Side-chain changes in an antibody Fv modelled against an IrrE-like domain

The target was the IrrE N-terminal-like domain-containing protein from Butyrivibrio hungatei: MRDFKVNICGVPHEVVFKDDSFTACETHFGEIKYKECKITLSTGMPPEMEKQTLIHEMVHGFFTHLGYNNLAGDEVLVQSLAQAMAQSFEVKKEL

The starting Fv was: VH: EVQLVESGGGLVQPGRSLTLSCGASGFTFRIYFMHWVRQAPGKGLEWVSGIISFNSFAGYADSVKGRFIISRDNAKNSLYLHMRSLTAEDTALYYCAKEAWHFHRKSSGLDYWGQGTLVTVSS VL: QSVLTQPPSVSAAPGQKVAISCSGSTSIIGKRGVSWYQQFPGTAPKLLLYDNNKHPSGIPDRFSGSKSGTSATLGITGLQTGDEAVYFCSTSDFRHLRVLFGGGTKLTVL

Computed backbone of the complex, before any changes:
Amino acid sequence: MRDFKVNICGVPHEVVFKDDSFTACETHFGEIKYKECKITLSTGMPPEMEKQTLIHEMVHGFFTHLGYNNLAGDEVLVQSLAQAMAQSFEVKKEL
Amino acid sequence: EVQLVESGGGLVQPGRSLTLSCGASGFTFRIYFMHWVRQAPGKGLEWVSGIISFNSFAGYADSVKGRFIISRDNAKNSLYLHMRSLTAEDTALYYCAKEAWHFHRKSSGLDYWGQGTLVTVSS
Amino acid sequence: QSVLTQPPSVSAAPGQKVAISCSGSTSIIGKRGVSWYQQFPGTAPKLLLYDNNKHPSGIPDRFSGSKSGTSATLGITGLQTGDEAVYFCSTSDFRHLRVLFGGGTKLTVL
């Protein structure tokens, strides 16, 4: 079972997995769409890469929902935080 | 400025082991995937190995699988290639290369390369 | 084993244009982004294009890329003597971190 939800600043986001035949996953590992409250992840990633990619999208969401749009656009910062958080935390997944 | 500096190459006899190093600077090394690519004299490029941002997952070319081990030390901004059971077919200039990570893209290419370190396997 | 096939050489005069092909399978090229590298003698390769047609900073527009089916093409217009180099195509498989290179195409500018 792959589909689940994650909370981002109190807002549930659906996490869905798509293979590289879908536009969102054809060229990208992951994507967050705020208006849809959806995170799309590519199938076939190694588990450690999948975890980092999910947290990367969630950090984009954290900064955006908290009103730090400049930080949300800093991809080096976002990935650095995602990597650090992946090593220290587990993602709370809800059904 | 991004810099990748390979070292540890040299002349070795067949069957021996050698460890290559790559020192990285000018970028946030710990978040980027890294690769080793080799080029035999007068030949094309051959991918050897790649590693994600930490030591839990790596890929290898079939020609080196089981003999080579890639690793990284993010505290030292260093990439390593541990080579065992070397043969003449391993003679090449070995490049350290950084994968470009264009914000979630699967195909970013290798945007920075070192100048290489030469490994010669000869009796 | 997956293989990317390039012509061994191409040539054209200064000011002309040239196309360098890179052929593979659906699983190699059809489903994956293609990168192109330029290598001058005695130097490391330089990333010229990524994700089929995207430019790194500093790459002029006269270098272009396209992909159709199982074939990718590097186009170079307004050829200069300084474009004489070997050009490699490449694809990657993120699931195995595997990178494939074509055999390279030597461009001669006459």
């Amino acid at each position: 079972m792959r589909d689940f939800k994650v909370n981002i600043c109190g807002v549930p986001h659906e996490v869905v997995f798509k293979d590289d035949s879908f536009t969102a996953c054809e060229t990208h590992f992951g994507e967050i769409k705020y208006k849809e409250c959806k995170i799309t992840l590519s199938t076939g990633m190694p588990p450690e890469m999948e975890k980092q990619t999910l947290i990367h999208e969630m950090v984009h969401g954290f900064f955006t929902h908290l009103g730090y749009n400049n930080l949300a656009g800093d991809e080096v910062l976002v990935q650095s935080l995602a990597q650090a958080m992946a090593q220290s935390f587990e993602v709370k997944k809800e059904l | 400025e991004v810099q990748l500096v390979e070292s540890g190459g040299g002349l070795v006899q067949p069957g021996r082991s050698l460890t290559l190093s790559c020192g990285a600077s000018g970028f946030t090394f710990r978040i980027y995937f890294m690769h080793w690519v080799r080029q035999a004299p007068g030949k094309g490029l051959e991918w050897v190995s790649g590693i994600i941002s930490f030591n839990s997952f790596a890929g290898y070319a079939d020609s080196v699988k089981g003999r080579f081990i890639i690793s990284r030390d993010n505290a030292k901004n260093s990439l390593y290639l541990h080579m065992r059971s070397l043969t003449a077919e391993d003679t090449a200039l070995y490049y350290c290369a950084k994968e470009a990570w264009h914000f979630h893209r699967k195909s970013s290419g290798l945007d920075y390369w070192g100048q290489g370190t030469l490994v010669t396997v000869s009796s | 084993q997956s293989v990317l096939t390039q012509p061994p050489s191409v040539s054209a005069a200064p000011g002309q244009k040239v196309a360098i092909s890179c052929s593979g399978s659906t699983s190699i090229i059809g489903k994956r982004g293609v990168s192109w590298y330029q290598q001058f003698p005695g130097t490391a390769p330089k990333l010229l294009l990524y994700d089929n047609n995207k430019h790194p900073s500093g790459i002029p527009d006269r270098f272009s890329g396209s992909k159709s089916g199982t074939s990718a093409t590097l186009g170079i217009t307004g050829l200069q003597t300084g474009d004489e180099a070997v050009y490699f195509c490449s694809t990657s498989d993120f699931r195995h971190l595997r990178v494939l290179f074509g055999g390279g195409t030597k461009l001669t500018v006459l």

The site combined helical residues, including M49, Q52, H56 and the stretch from E75 to Q83, with loops around D20, F29 and G44. VH CDR-H1 and CDR-H2 lay mainly against the helices, CDR-H3 reached from helices to loops, and VL CDR-L3 met the loops. Numbering is sequential along each chain, and residues without a VH or VL label belong to the target.

All structures and effects on binding were computed, and none has been checked by experiment. Each candidate was compared with the parent, the best design up to that point.

1. VH I31Y + R105T was predicted to be severely damaging. In the parent, VH I31 rested against V76 and Q79, and VH R105 against H28. The candidate could not be placed reliably on the target, so its contacts offered no explanation. A tyrosine may have been too bulky beside the helix, but losing the arginine could also have mattered.

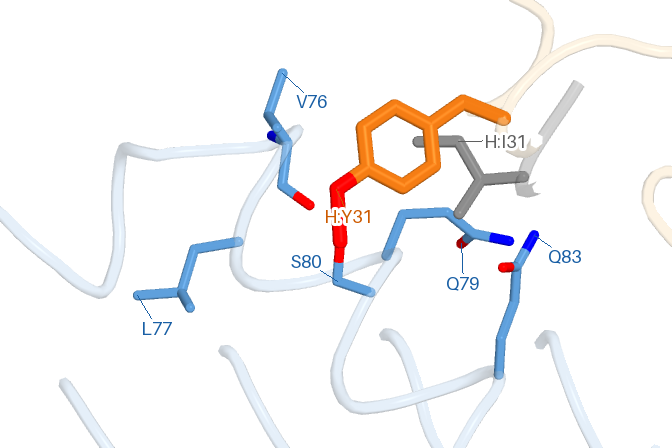
VH I31Y near V76, Q79, S80 and Q83, with the old side chain gray, the new one orange and target residues blue. Dashes in these pictures mark polar contacts in a single prediction; the description keeps to bonds found in a majority of the models.

2. VH S53T + VL K31R + F94Y was predicted to be tolerated, with no net gain, and the parent stayed. VH T53 kept the serine's hydrogen bond to Q52 but traded the one to Q83 for packing, while VL R31 lost the lysine's faint contact with S21. VL Y94 still lay on F29 and added hydrogen bonds to D20 and the T43 backbone, and VH K106 gained a salt bridge to D20. These extra polar contacts may only have repaid the cost of displacing water.

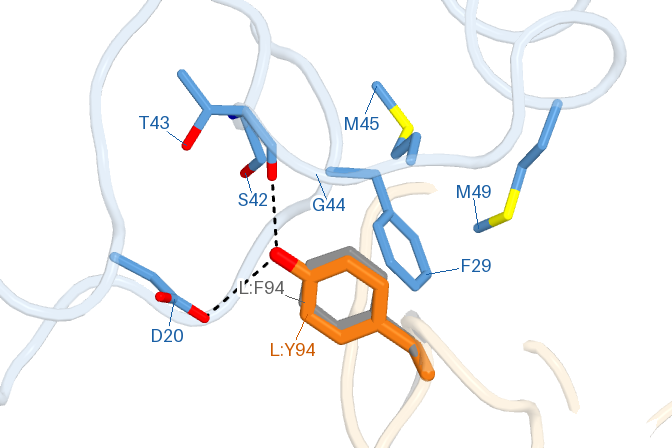
VL F94Y with target D20, F29, T43 and M45.

3. The pair VH Y32L + S53N was predicted to be neutral and was not kept. VH Y32 had only grazed V76, so the leucine had little to lose. Asparagine, another small polar residue, preserved both hydrogen bonds from VH 53 to Q52 and Q83. New contacts from VH R30 to S80 and VH I52 to M49 brought no clear benefit.

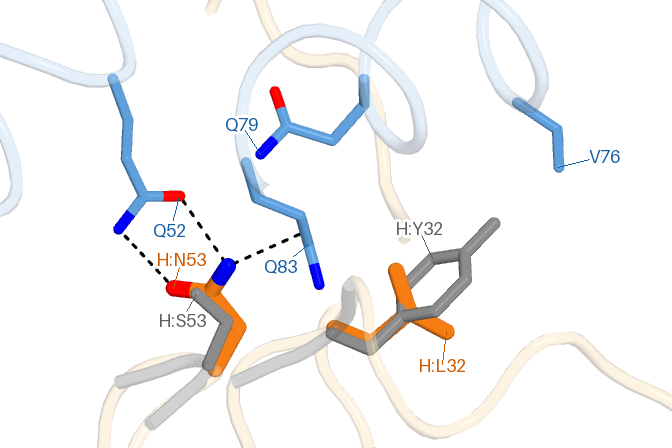
VH S53N and Y32L with target Q52, V76, Q79 and Q83.

4. VH I31M + F103Y was predicted to be damaging. The methionine covered V76 and Q79 as isoleucine had, and the tyrosine added Q79 to the phenylalanine's contact with E75. Elsewhere, VL R95 lost its salt bridge to D20. That loss or the methionine's greater flexibility may have contributed, but the local contacts did not explain the decline.

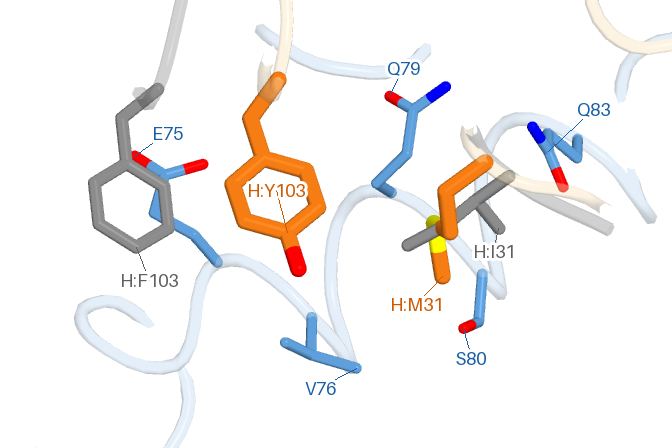
VH F103Y and I31M with target E75, V76 and Q79.

5. VH W101L + VL D51Y was predicted to be tolerated, leaving the parent in place. The tryptophan had lain against H56 and Q79, whereas the leucine settled on E75, V76 and Q79. VL 51 went from brushing T27 to packing against E26. The large indole therefore seemed replaceable by a smaller hydrophobic group, unless the new tyrosine masked a loss.

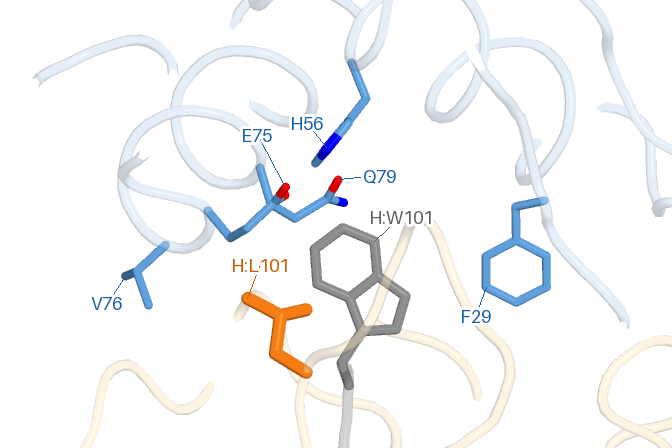
VH W101L with target H56, E75, V76 and Q79.

6. For VH F57R + W101E + H104R, the predicted effect was damaging. VH R57 stayed on P46. VH R104 exchanged the histidine's hydrogen bond to H60 for salt bridges to E57 and E75, backbone bonds to F29 and G30, and packing on H28 and H56. VH E101, however, lost the tryptophan's contacts and made no stable ones. Replacing two aromatic groups with charges, one an acid near E75, may have cost more than the salt bridges returned.

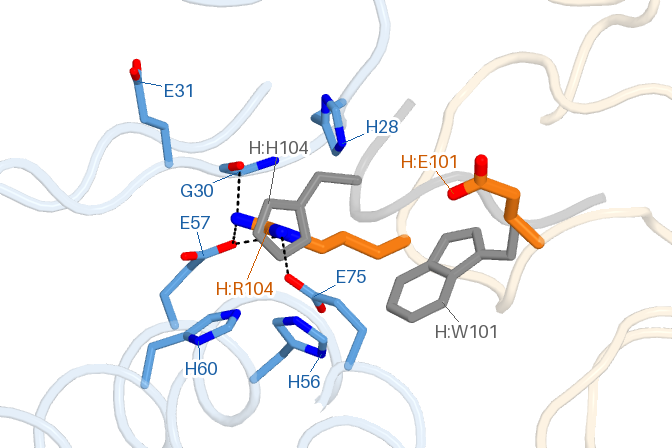
VH H104R and W101E with target H28, H56, E57 and E75.

7. VH R30Y + S53L + VL F94H was predicted to be damaging. VH Y30 retained the backbone hydrogen bond to Q83 and added packing there, and VL H94 remained on F29. VH L53 leaned on M49 and Q52 but could not make the serine's two hydrogen bonds, and VH F54 came off Q52. Since threonine and asparagine had been accommodated, the loss of polarity at VH 53 was a plausible cause.

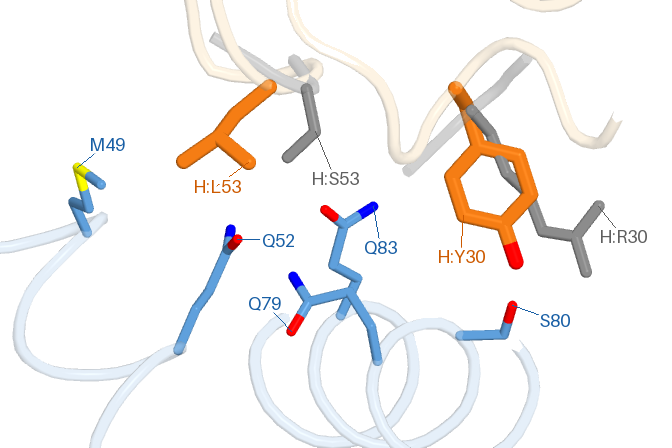
VH S53L and R30Y with target M49, Q52 and Q83.

8. Together, VH R30N + S56G + A100G were predicted to be neutral, and none was retained. The bond from VH 30 to Q83 survived, as expected for a backbone interaction. VH 56 still only skimmed E48, VH 100 still had no lasting contact, and VH H104 gained packing on E57 and H60. The removed side chains had apparently contributed little.

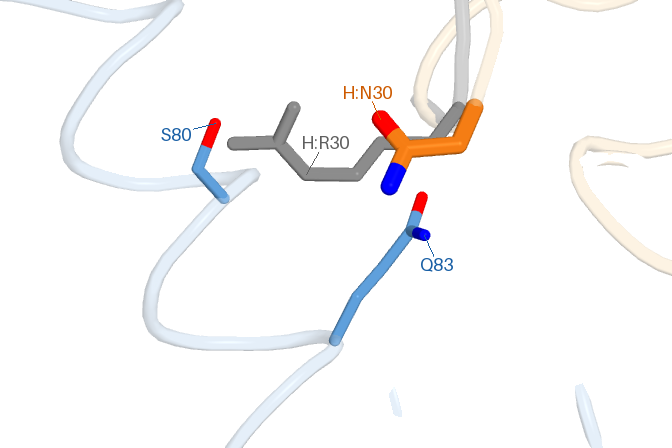
VH R30N with target S80 and Q83.

9. VH R30H + F54Y was predicted to be advantageous and became the parent. The histidine kept the backbone bond to Q83 and added a hydrogen bond to S80. The ring at VH 54 moved from Q52 to Q83 and Q87, where a tyrosine, with its flat face and polar tip, would suit the glutamine amides. Both changes extended contact along the same helix, and their shares could not be separated.

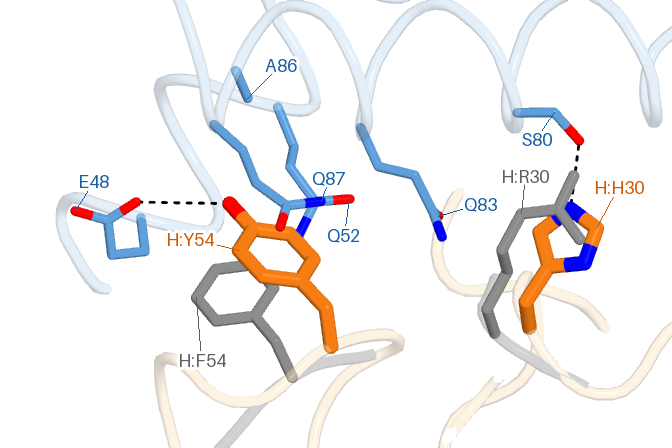
VH F54Y and R30H with target Q52, S80, Q83 and Q87.

10. Combining VH F103Y + H104F + K106Y was predicted to be damaging. VH 103 left Q79 for H28, T53 and H56, and hydrogen-bonded to E57. VH F104 kept its backbone pairing with F29 but lost the histidine's hydrogen bond to H56, shifting toward M49 and Q52. VH Y106 still bonded to T27 and S42 but gave up the lysine's salt bridge to D20. The contacts from VH F33 to M49 and VH S53 to Q52 also disappeared, suggesting that the rearranged loop disturbed its neighbors.

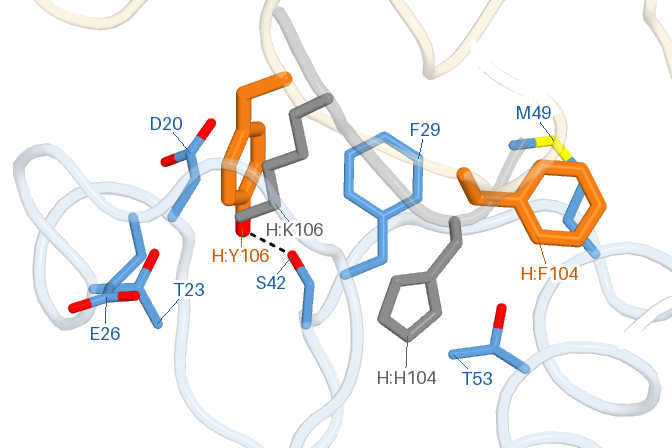
VH H104F and K106Y with target D20, F29, S42 and M49.

11. VH S53T + H102Y + VL K31R was predicted to be advantageous, and all three were carried forward. VH H102 had made no stable contact, whereas the longer tyrosine hydrogen-bonded to E75 and lay against E75 and Q79. VH F103 also gained F29 and M49. VH T53 again bonded to Q52 and packed on Q83, and VL R31 had no steady partner. Those two changes had appeared in neutral candidate 2, which pointed to the tyrosine, although the backgrounds differed.

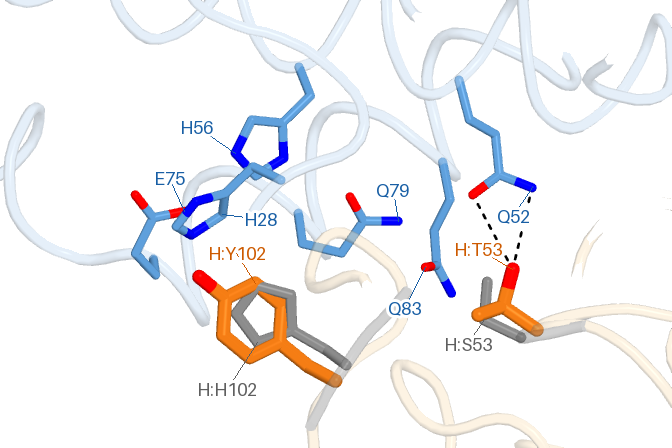
VH S53T and H102Y with target Q52, E75, Q79 and Q83.

12. VH S56H + F103K was predicted to be highly damaging. The histidine turned a glancing contact with E48 into packing. But VH F103 had sat among F29, M49, Q52 and Q79, and the lysine abandoned all four for E75. VH Y102 lost its hydrogen bond to E75, and VH H30 and I52 also lost packing. A charge was probably a poor substitute for a ring in this partly hydrophobic spot.

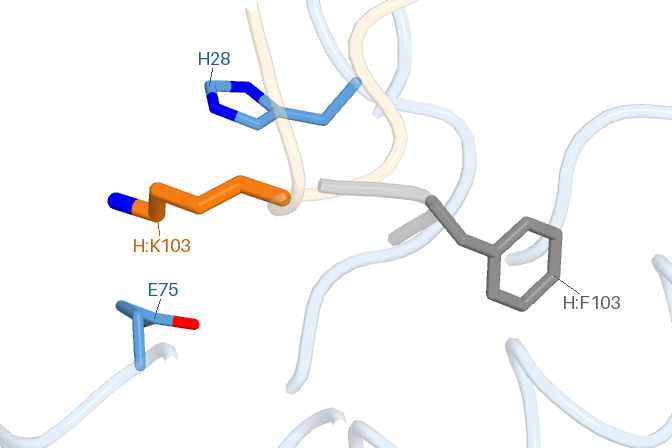
VH F103K with target H28 and E75, the old binder overlaid on the new pose.

13. The prediction for VH H104Y + VL F94Y was that it would be tolerated, and the parent was unchanged. VH Y104 preserved the histidine's contacts with H28, F29, H56 and E57 and added a bond to the G30 backbone. VL Y94 extended from F29 to M45 and M49 and bonded to D20 and the T43 backbone. The contacts did not explain why this richer interface gave no gain.

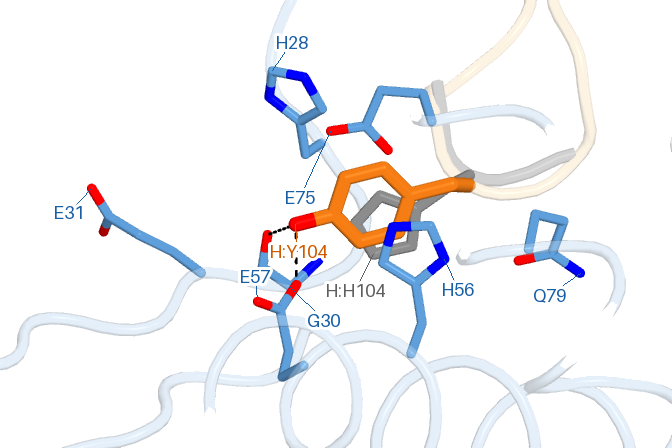
VH H104Y with target H28, G30, H56 and E57.

14. VH F33I + VL F94Y was predicted to be advantageous and became the new parent. The isoleucine gave up the phenylalanine's contact with M49 and found no other. VL Y94 covered F29, M45 and M49 and hydrogen-bonded to the T43 backbone. This tyrosine had appeared in two neutral candidates, so the smaller VH 33 may have helped by easing crowding around M49, although it was never tested alone.

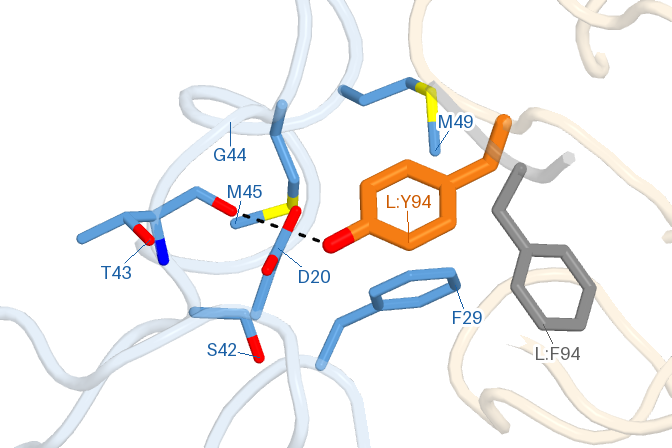
VL F94Y with target F29, T43, M45 and M49.

15. VH F103D + VL R95K was predicted to be severely damaging. The aspartate lost the ring's packing on M49, Q52 and Q79 and made no lasting contact. VL R95 had by now only skirted G44 and P46, and the lysine gained a backbone bond to G44. VH Y54 lost Q83, VH Y102 its bond to E75, and VH H104 its packing on H28. Both charges at VH 103 had now accompanied large declines, suggesting that the nonpolar ring was what mattered.

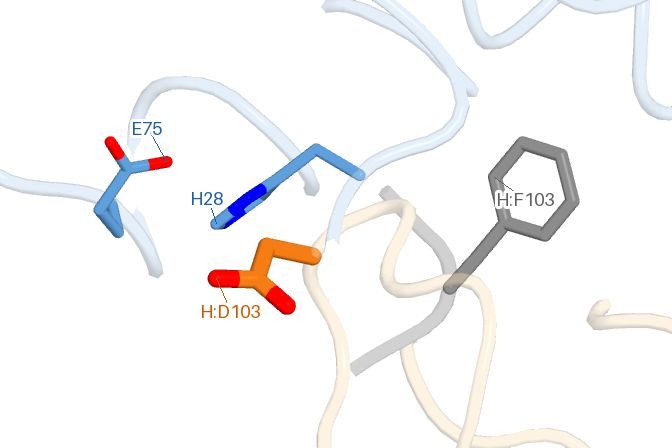
VH F103D with target H28 and E75, the old binder overlaid on the new pose.

16. The model predicted VH I31D + Y102W to be strongly damaging. The aspartate exchanged packing on V76, Q79 and S80 for hydrogen bonds to S80 and Q83, while VH H30 lost its hold on S80. The tryptophan left E75 and Q79 for M49, forfeiting the tyrosine's hydrogen bond, and VH Y54 lost Q52. Either change could have been responsible, since both withdrew cover from the helix around Q79.

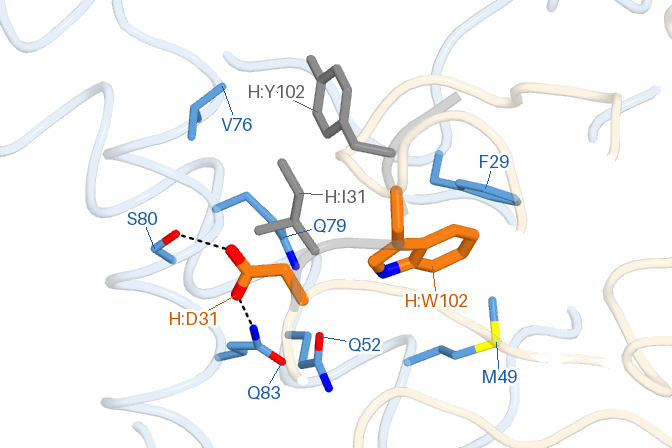
VH Y102W and I31D with target M49, V76, Q79, S80 and Q83.

17. VH Y54R + VL Y94F was predicted to be damaging. The arginine formed a salt bridge to E48 and kept Q87 but left Q52 and Q83, and VH F57 came off E48. VL F94 retained its packing but, lacking a hydroxyl, lost the bond to T43. An exposed salt bridge probably could not make up for these losses.

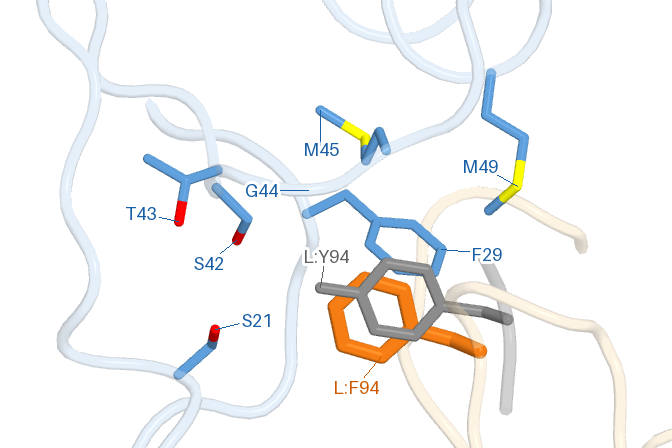
VL Y94F with target F29, T43, M45 and M49.

Candidate 14 was the best overall, predicted to be far better than the start and modelled with a confident interface. It carried VH R30H + F33I + S53T + F54Y + H102Y and VL K31R + F94Y: VH: EVQLVESGGGLVQPGRSLTLSCGASGFTFHIYIMHWVRQAPGKGLEWVSGIITYNSFAGYADSVKGRFIISRDNAKNSLYLHMRSLTAEDTALYYCAKEAWYFHRKSSGLDYWGQGTLVTVSS VL: QSVLTQPPSVSAAPGQKVAISCSGSTSIIGRRGVSWYQQFPGTAPKLLLYDNNKHPSGIPDRFSGSKSGTSATLGITGLQTGDEAVYFCSTSDYRHLRVLFGGGTKLTVL

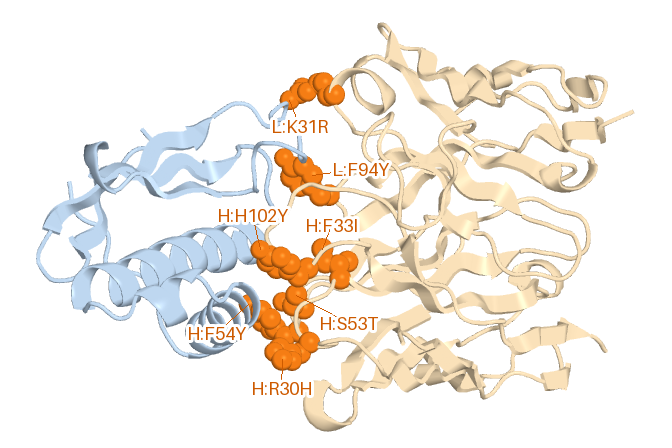
The final complex, with the target pale blue, the binder pale orange and side chains that differ from the start as orange spheres.

On the helices, the predictions favored rings and compact nonpolar groups supported by hydrogen bonds. These were isoleucine at VH 31 against V76 and Q79, histidine at VH 30 bonding to S80, a small polar residue at VH 53 between Q52 and Q83, and tyrosine at VH 54 across Q52, Q83 and Q87. In CDR-H3, they favored tyrosine at VH 102 beside E75, phenylalanine at VH 103 against M49, and histidine or tyrosine at VH 104 bonding to E57.

On the loops, the preferred design held VH R105 on H28, VH K106 between F29 and S42, and VL Y94 over F29, M45 and M49, paired with the smaller VH I33. VL R31 reached D19 in the final model, though it had no partner when introduced.

Every change was tested in combination, so these assignments remained inferences. The predictions argued against replacing VH I31 or F103, removing polarity at VH 53, and trading well-packed rings for charges, even where a new salt bridge formed.